# Replacements in a minibinder against Bombyx MD-2-related lipid-recognition protein 2

Target sequence: MYAVFCLILISNYAFVQGEFVFKKKCRDVDTSLCTVHNVMVEPCGEGPIFCALKKNKPYSISLDVTPHFSANKLHAVIKGDVQNQNTFSTTFTRSAEYNDLLDNTLSEGKRTHIQLQLAVDKRASGKFPLEVRVWDEDDTSHVCCSIFTVKIR

Starting binder, 92 residues: NLRIIIKIIIPIIEQLIRQMRRRRRSRRYRRLLRELQEELQDFREEVAEDEDEDNENAEAQIREMLIRFARYLYRHLGGGPESYYLYLIIAA

A model of the two together, with the target as the first chain:
């Protein structure tokens, strides 16, 4: 009886293709300027805790943020090492929900879904802390930033 | 609450996995449990680095990750009693 009950509970939580990750704050950023609510990696892969990413496969990283600044043009980077030894390639993409012709703007106080594409370097392997940084072209102190760990292979 | 999860719940899970490794003789099964043990240790280190952050948000994230761990264990180990016991510990 209890095994069936637990299976039902587990099944109710298992229908998401992407997974939320354990995110941390960036150290060198004023976190009061942007609230990062969630970070999701899609697809997450089937790791026990950390998302398991494959080399040369594209992944989507989604940030759910509330900025406390407005921006007319955003830049983004995903760094795979705090010492800047590996920088993962990224393509900035806004979710269809915002349908903005500029795709990379933020409005102060407006909860926004920022989507980035991640391609894992073919030489990367092992445990990688990833830093995702999205900033205002016109004022680089206006940043949404989060750190989370993935495992490659 | 966060201190309870780190100091009590995660070590209990680690000890349960060690007991499961001792009781099983299959090379494939023991290798899988070793990989799970290593994953949990990596997560424990990750959580320790963030110990001074917002405790309520950190606790919810940790609970979600441990639920994911329990789902993985159930899916790959056939849903034995150990998986059920682990889920009950996390849900409490």
């Amino acid at each position: 009886m209890y095994a069936v009950f637990c299976l039902i509970l587990i099944s109710n939580y298992a229908f998401v293709q992407g997974e939320f990750v354990f995110k941390k704050k960036c150290r060198d950023v004023d976190t009061s300027l942007c609230t990062v609510h969630n970070v999701m990696v899609e697809p997450c892969g089937e790791g026990p805790i950390f998302c398991a990413l494959k080399k040369n496969k594209p992944y989507s990283i989604s940030l759910d943020v509330t900025p406390h600044f407005s921006a007319n043009k955003l830049h983004a980077v995903i760094k795979g090492d705090v010492q800047n030894q590996n920088t993962f390639s990224t393509t900035f993409t806004r979710s269809a929900e915002y349908n903005d012709l500029l795709d990379n703007t933020l409005s102060e106080g407006k909860r926004t879904h920022i989507q980035l594409q991640l391609a894992v370097d073919k030489r990367a392997s092992g445990k990688f802390p990833l830093e995702v940084r999205v900033w205002d072209e016109d004022d680089t102190s206006h940043v949404c930033c989060s750190i989370f760990t993935v495992k490659i292979r | 609450n966060l201190r309870i999860i780190i100091k009590i719940i995660i070590p209990i899970i680690e000890q349960l996995i060690r007991q499961m490794r001792r009781r099983r003789r299959s090379r494939r099964y023991r290798r899988l449990l070793r990989e799970l043990q290593e994953e949990l240790q990596d997560f424990r280190e990750e959580v320790a680095e963030d110990e001074d952050e917002d405790n309520e948000n950190a606790e919810a994230q940790i609970r979600e990750m441990l639920i994911r761990f329990a789902r993985y264990l159930y899916r790959h180990l056939g849903g034995g009693p150990e998986s059920y016991y682990l889920y009950l510990i996390i849900a409490a």

The binder's second and third helices lie against target loops bearing Phe22, Pro48, Ile49 and Phe50, with target Lys24, Lys127 and Lys151 nearby. All structures and binding effects here are computed; nothing was measured. Each step modifies the running best, and residues belong to the binder unless marked as the target's.

## Ile12Leu + Glu64Arg

Neither Ile12 nor Glu64 steadily touches the target. What follows from replacing them?

Predicted binding is improved, and both replacements enter the running best. Leu12 makes no steady contact, while Arg64 packs on target Phe20. That contact, with a positive charge near target Glu19, may explain the gain.

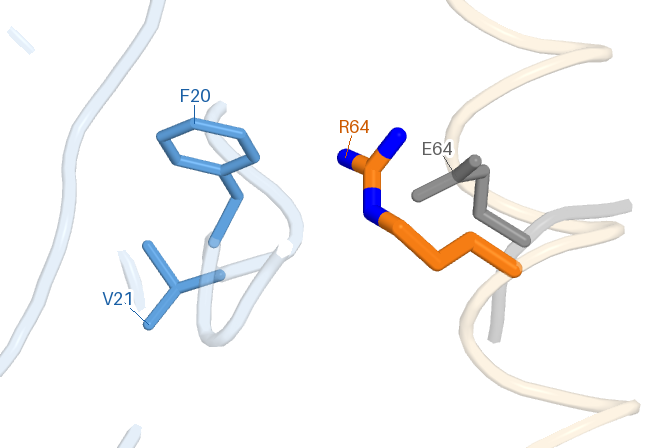
Glu64Arg beside target Phe20 and Val21, with the old side chain gray, the new one orange and target residues blue. These views use one predicted model apiece and draw its polar contacts as dashes; the discussion ignores those that don't recur across predictions.

## Glu39Lys + Tyr72Leu

Glu39 packs on target Pro48, Ile49 and Phe50, hydrogen-bonds to the latter two's backbone and pairs with target Lys151. Tyr72 covers target Gly47 and Pro48. How do lysine and leucine fare?

They are predicted to destabilize the complex greatly. The binder shifts, Leu72 loses contact, and Lys39 reaches only target Ile49 and the target Glu46 backbone. Lysine cannot accept glutamate's hydrogen bonds, a likely contributor.

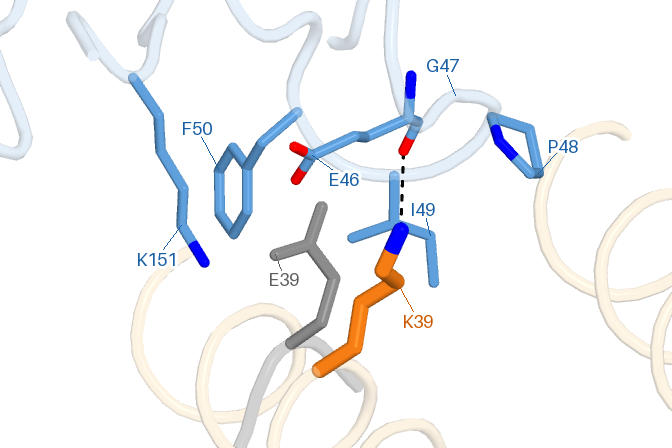
Glu39Lys beside target Ile49, Phe50 and Lys151.

## Asp42Val + Met65Ile

Asp42 touches target Phe50 and Lys127 and pairs with target Lys151; Met65 packs on target Phe22 and Ile49. Can branched hydrophobic residues substitute?

Predicted binding is reduced. Val42 keeps only target Phe50, Ile65 only target Ile49, and Glu39 loses its backbone hydrogen bonds. Lost charge and shorter reach could both matter.

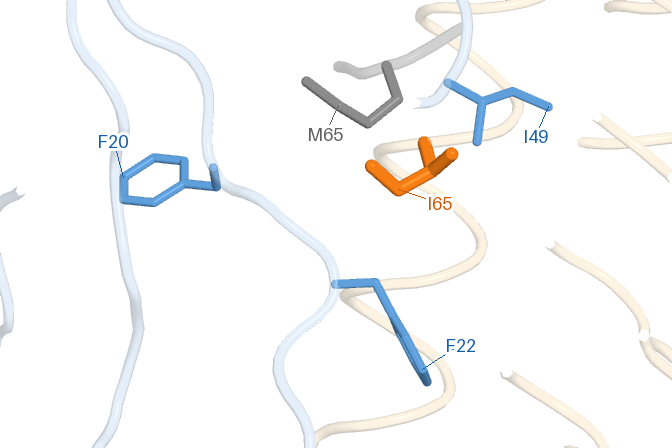
Met65Ile beside target Phe22 and Ile49.

## Val47Trp + Arg64Ile

Val47 rests on target Phe22, and Arg64 on target Phe20. What do tryptophan and isoleucine bring?

A large drop in predicted binding results. Both keep their partners, but binder Glu46 leaves target Phe22 and Arg68 leaves target Pro48. Crowding by tryptophan or loss of arginine's charge may be responsible.

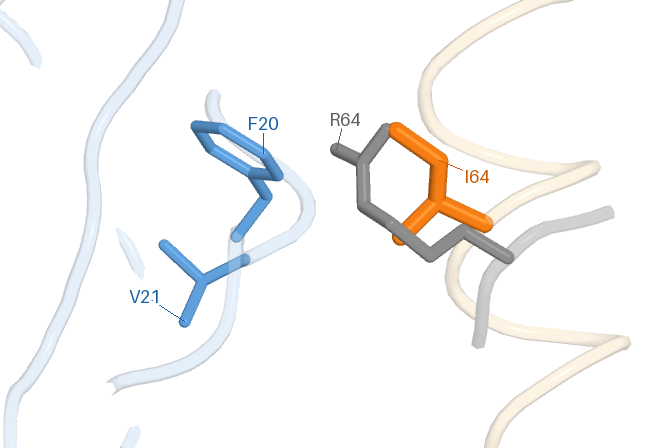
Arg64Ile beside target Phe20 and Val21.

## Glu39Lys + Leu88Tyr

Glu39 grips the target's Ile49–Phe50 backbone and Lys151, whereas Leu88 has no steady contact. How does this pairing do?

Predicted binding is sharply reduced. The binder shifts, Lys39 only grazes the loop, and Tyr88 stays off the target. This repeat points toward lysine being unsuitable near target Lys151.

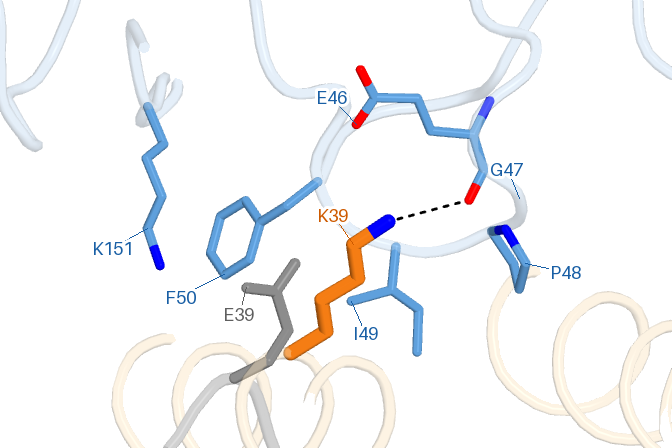
Glu39Lys near target Pro48, Ile49, Phe50 and Lys151.

## Leu36Phe + Gln61His

Leu36 packs on target Pro48. Gln61 touches target Phe22 and hydrogen-bonds to the target Lys23 backbone. What happens with rings at both positions?

The pair is predicted to destabilize the complex. Phe36 keeps its partner; His61 packs along target Val21 to Lys23 and trades the backbone bond for one to target Asn38. Arg68 stops packing on target Pro48 and Ile49, perhaps outweighing the additions.

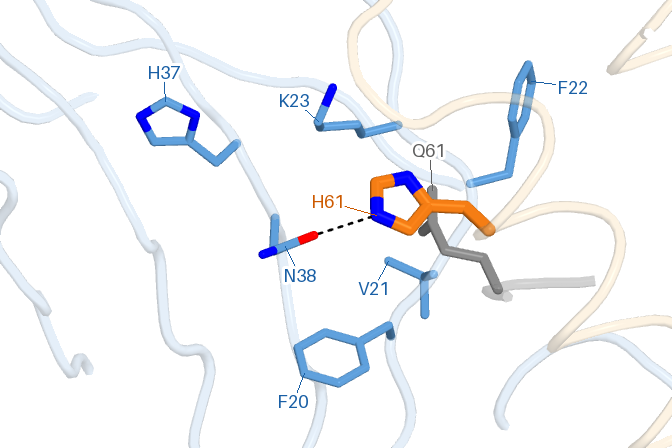
Gln61His beside target Val21, Phe22, Lys23 and Asn38.

## Phe43Tyr + Arg71Lys + Tyr84Ser

Phe43 sits among target Phe22, Ile49 and Phe50. Arg71 hydrogen-bonds to target Ser11 and touches target Asn12 and Phe15; Tyr84 touches target Val4 and Ile8. What does replacing all three do?

Predicted binding is reduced. Tyr43 keeps its partners, Lys71 only packs on target Ser11, and Ser84 loses contact. A hydroxyl in a hydrophobic cluster may be costly, as may the lost packing.

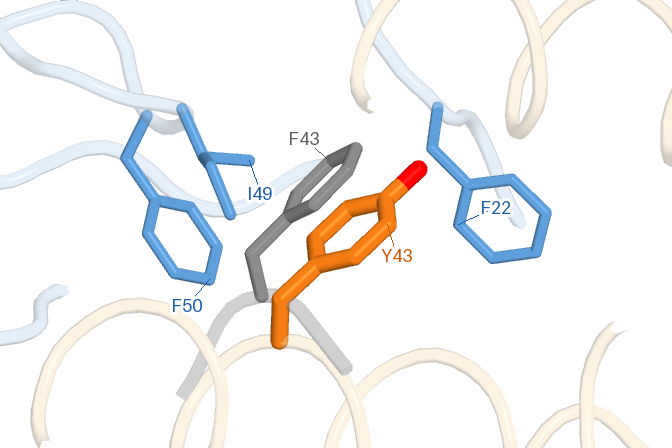
Phe43Tyr beside target Phe22, Ile49 and Phe50.

## Phe69Ile + Arg71Ala

Phe69 packs on target Pro48 and Ile49 and shares a backbone hydrogen bond with that proline; Arg71 binds around target Ser11. Will smaller side chains serve?

They are predicted to destabilize the complex severely. Ile69 retains only target Ile49, and Ala71 has no steady contact. Losing the ring against proline is a plausible cause.

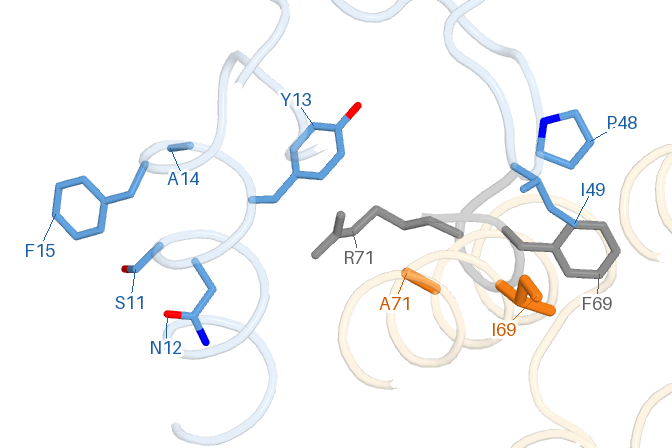
Arg71Ala and Phe69Ile with target Ser11, Pro48 and Ile49.

## Arg71Ser + Tyr72Leu

Arg71 reaches target Ser11, Asn12 and Phe15, while Tyr72 covers target Gly47 and Pro48. How do serine and leucine compare?

Predicted binding is greatly reduced. Ser71 loses contact, Leu72 keeps only target Pro48, and Arg68's hold loosens. Both designs with Leu72 fare poorly, suggesting the loop prefers a broad ring.

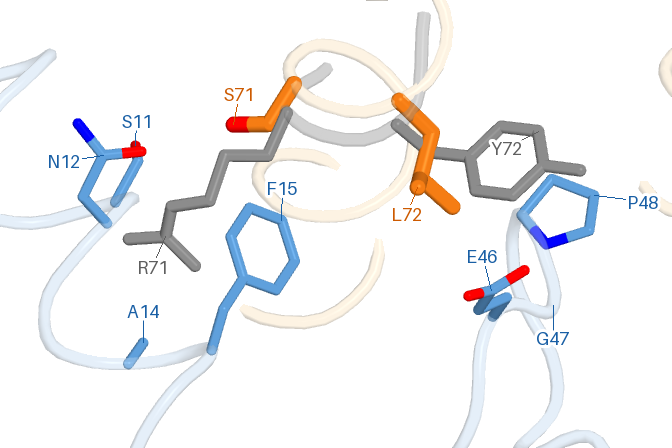
Arg71Ser and Tyr72Leu with target Ser11, Gly47 and Pro48.

## Glu39Gly + Arg64Ile

Glu39 holds the target's Pro48–Phe50 stretch and Lys151; Arg64 lies on target Phe20. What is the effect of removing both charges?

Strong destabilization of the complex is predicted. Ile64 keeps its partner, but Gly39 only brushes the loop and Phe43 leaves both its target phenylalanines. Glycine probably removes an anchor and may weaken the helix.

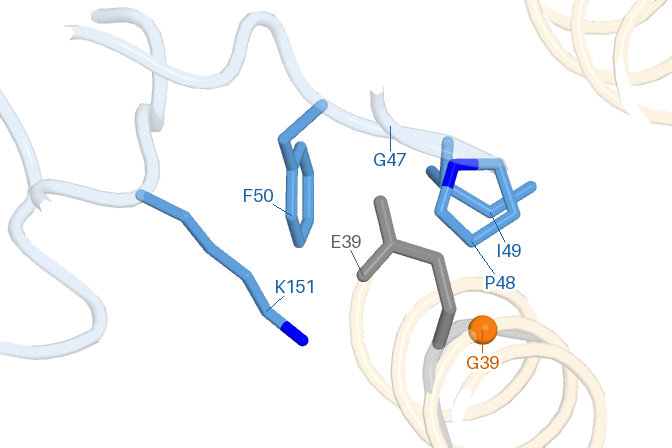
Glu39Gly beside target Ile49, Phe50 and Lys151.

## Glu45Asn + Arg71Glu

Glu45 pairs with target Lys127, and Arg71 hydrogen-bonds to target Ser11. How much do these charges matter?

Predicted binding is essentially unchanged, and the running best stays. Asn45 loses contact and Glu71 merely packs on target Ser11. Both original interactions appear dispensable, shifting suspicion in earlier steps toward the replacements accompanying those at 71.

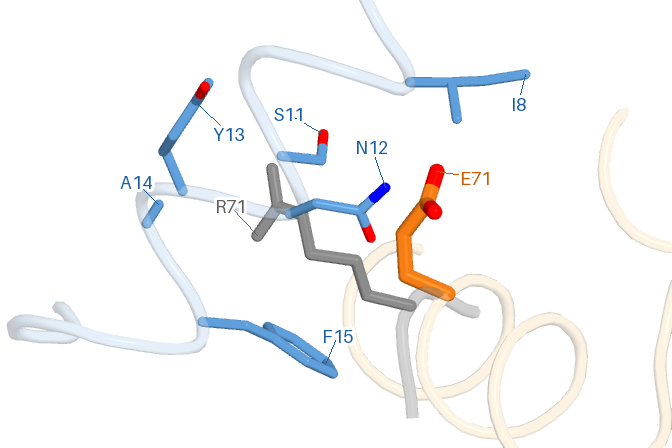
Arg71Glu beside target Ser11, Asn12 and Phe15.

## Phe43Met + Ile67Ser + Arg68Gly

Phe43 contacts target Phe22, Ile49 and Phe50; Ile67 has no steady partner. Arg68 hydrogen-bonds to the backbone of target Gly45, Gly47 and Ile49 and packs on the loop. How does this trio fare?

Predicted binding is heavily reduced. The binder shifts; Met43 keeps its partners, while Ser67 and Gly68 only skim the target. Losing arginine's hydrogen bonds is a likely factor.

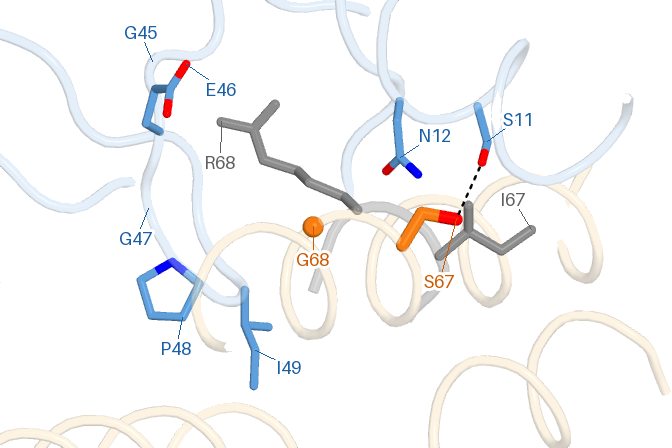
Arg68Gly and Ile67Ser with target Asn12, Gly45, Gly47 and Ile49.

## Asp42Lys + Phe69Gln

Asp42 pairs with target Lys151, and Phe69 packs on target Pro48 and Ile49. What do lysine and glutamine change?

These replacements are predicted to destabilize the complex. Lys42 still touches target Phe50 and Lys127 but forms no salt bridge. Gln69 no longer packs on target Pro48 yet keeps their backbone bond, possibly making it less costly than Ile69.

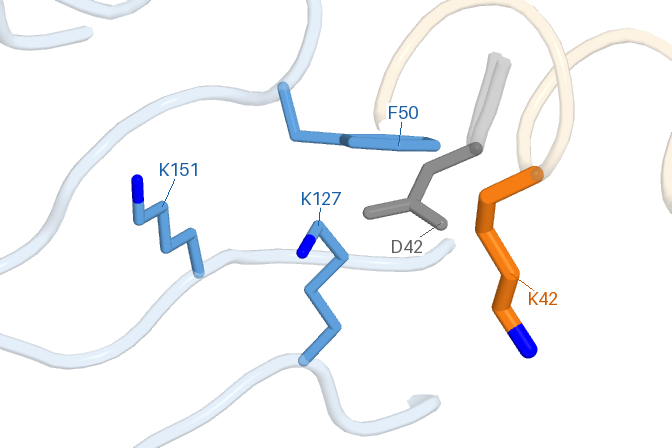
Asp42Lys beside target Phe50, Lys127 and Lys151.

## Ile67Leu + Arg68Phe

Ile67 makes no steady contact, while Arg68 hydrogen-bonds along the backbone of the target's Gly45–Ile49 loop. Can an aromatic ring stand in?

Predicted binding is steeply reduced. The binder shifts, Leu67 stays off the target and Phe68 makes only glancing contact. Like glycine, phenylalanine lacks side-chain hydrogen-bond donors, which this loop seems to need.

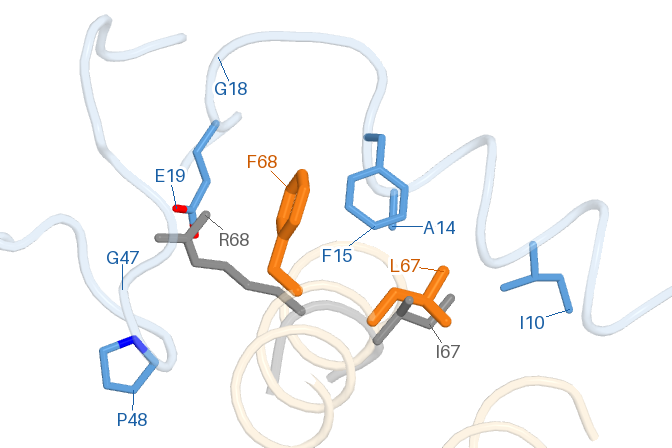
Arg68Phe and Ile67Leu with target Gly18, Gly47 and Pro48.

## Glu39Asp + Gln61Asn + Met65Ala

Glu39 binds the target's Ile49–Phe50 backbone and Lys151, Gln61 the target Lys23 backbone, and Met65 target Phe22 and Ile49. What does shortening each do?

Predicted binding is reduced. Asp39 preserves glutamate's contacts, but Asn61 loses the hydrogen bond and Ala65 scarcely reaches target Ile49. The cost probably lies at 61 or 65.

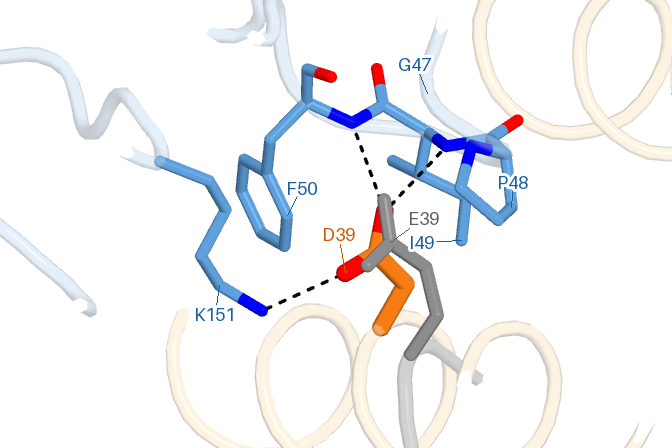
Glu39Asp beside target Ile49, Phe50 and Lys151.

## Leu33Val + Glu35Ala + Asp50Glu

Leu33 and Glu35 have no steady target contact; Asp50 touches target Lys24. What comes of this combination?

It is predicted to stabilize the complex, and all three replacements join the running best. Val33 and Ala35 stay off the target, while Glu50 adds packing on target Phe22. Binder Glu46 now pairs with target Lys127, and Arg64 with target Glu19. Glutamate's extra reach may help, though it is not tested alone.

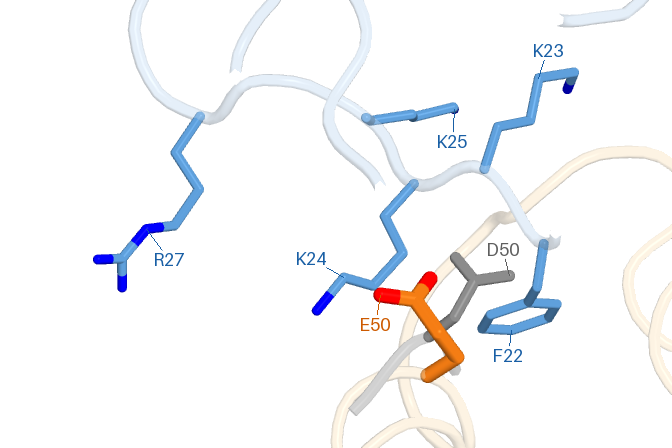
Asp50Glu beside target Phe22 and Lys24.

## What this target wants

The best design overall carries Ile12Leu + Leu33Val + Glu35Ala + Asp50Glu + Glu64Arg: NLRIIIKIIIPLIEQLIRQMRRRRRSRRYRRLVRALQEELQDFREEVAEEEDEDNENAEAQIRRMLIRFARYLYRHLGGGPESYYLYLIIAA

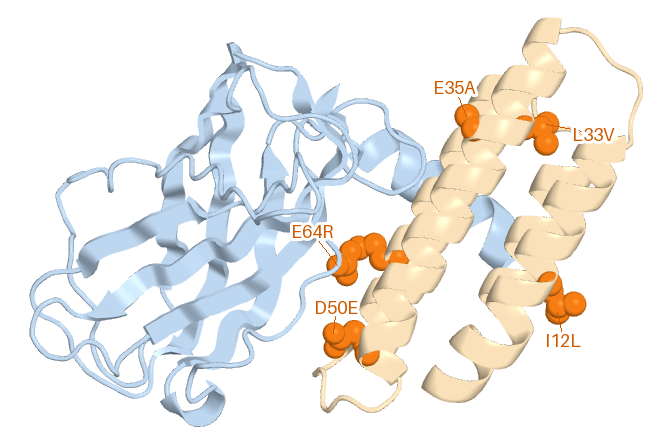
The final complex, with the target pale blue, the binder pale orange and side chains differing from the start as orange spheres.

Because every step combines replacements, individual preferences are inferences. The predictions favor gripping the target's Gly45–Phe50 loop from both sides, with an acidic residue at 39 and arginine at 68 hydrogen-bonding to its backbone. They also favor aromatic Phe69 and Tyr72 on target Pro48, Phe43 and Met65 against target Ile49, and Gln61 reaching the target Lys23 backbone.

Around this core, acidic side chains at binder positions 42, 46 and 50 suit the target's lysines, and Arg64 suits target Glu19 and Phe20. Positions 45 and 71 appear more tolerant. The predictions discourage lysine at 39 or 42, glycine at 39, losing Arg68, and giving up the rings at 69 and 72; extra bulk at 47 is also suspect.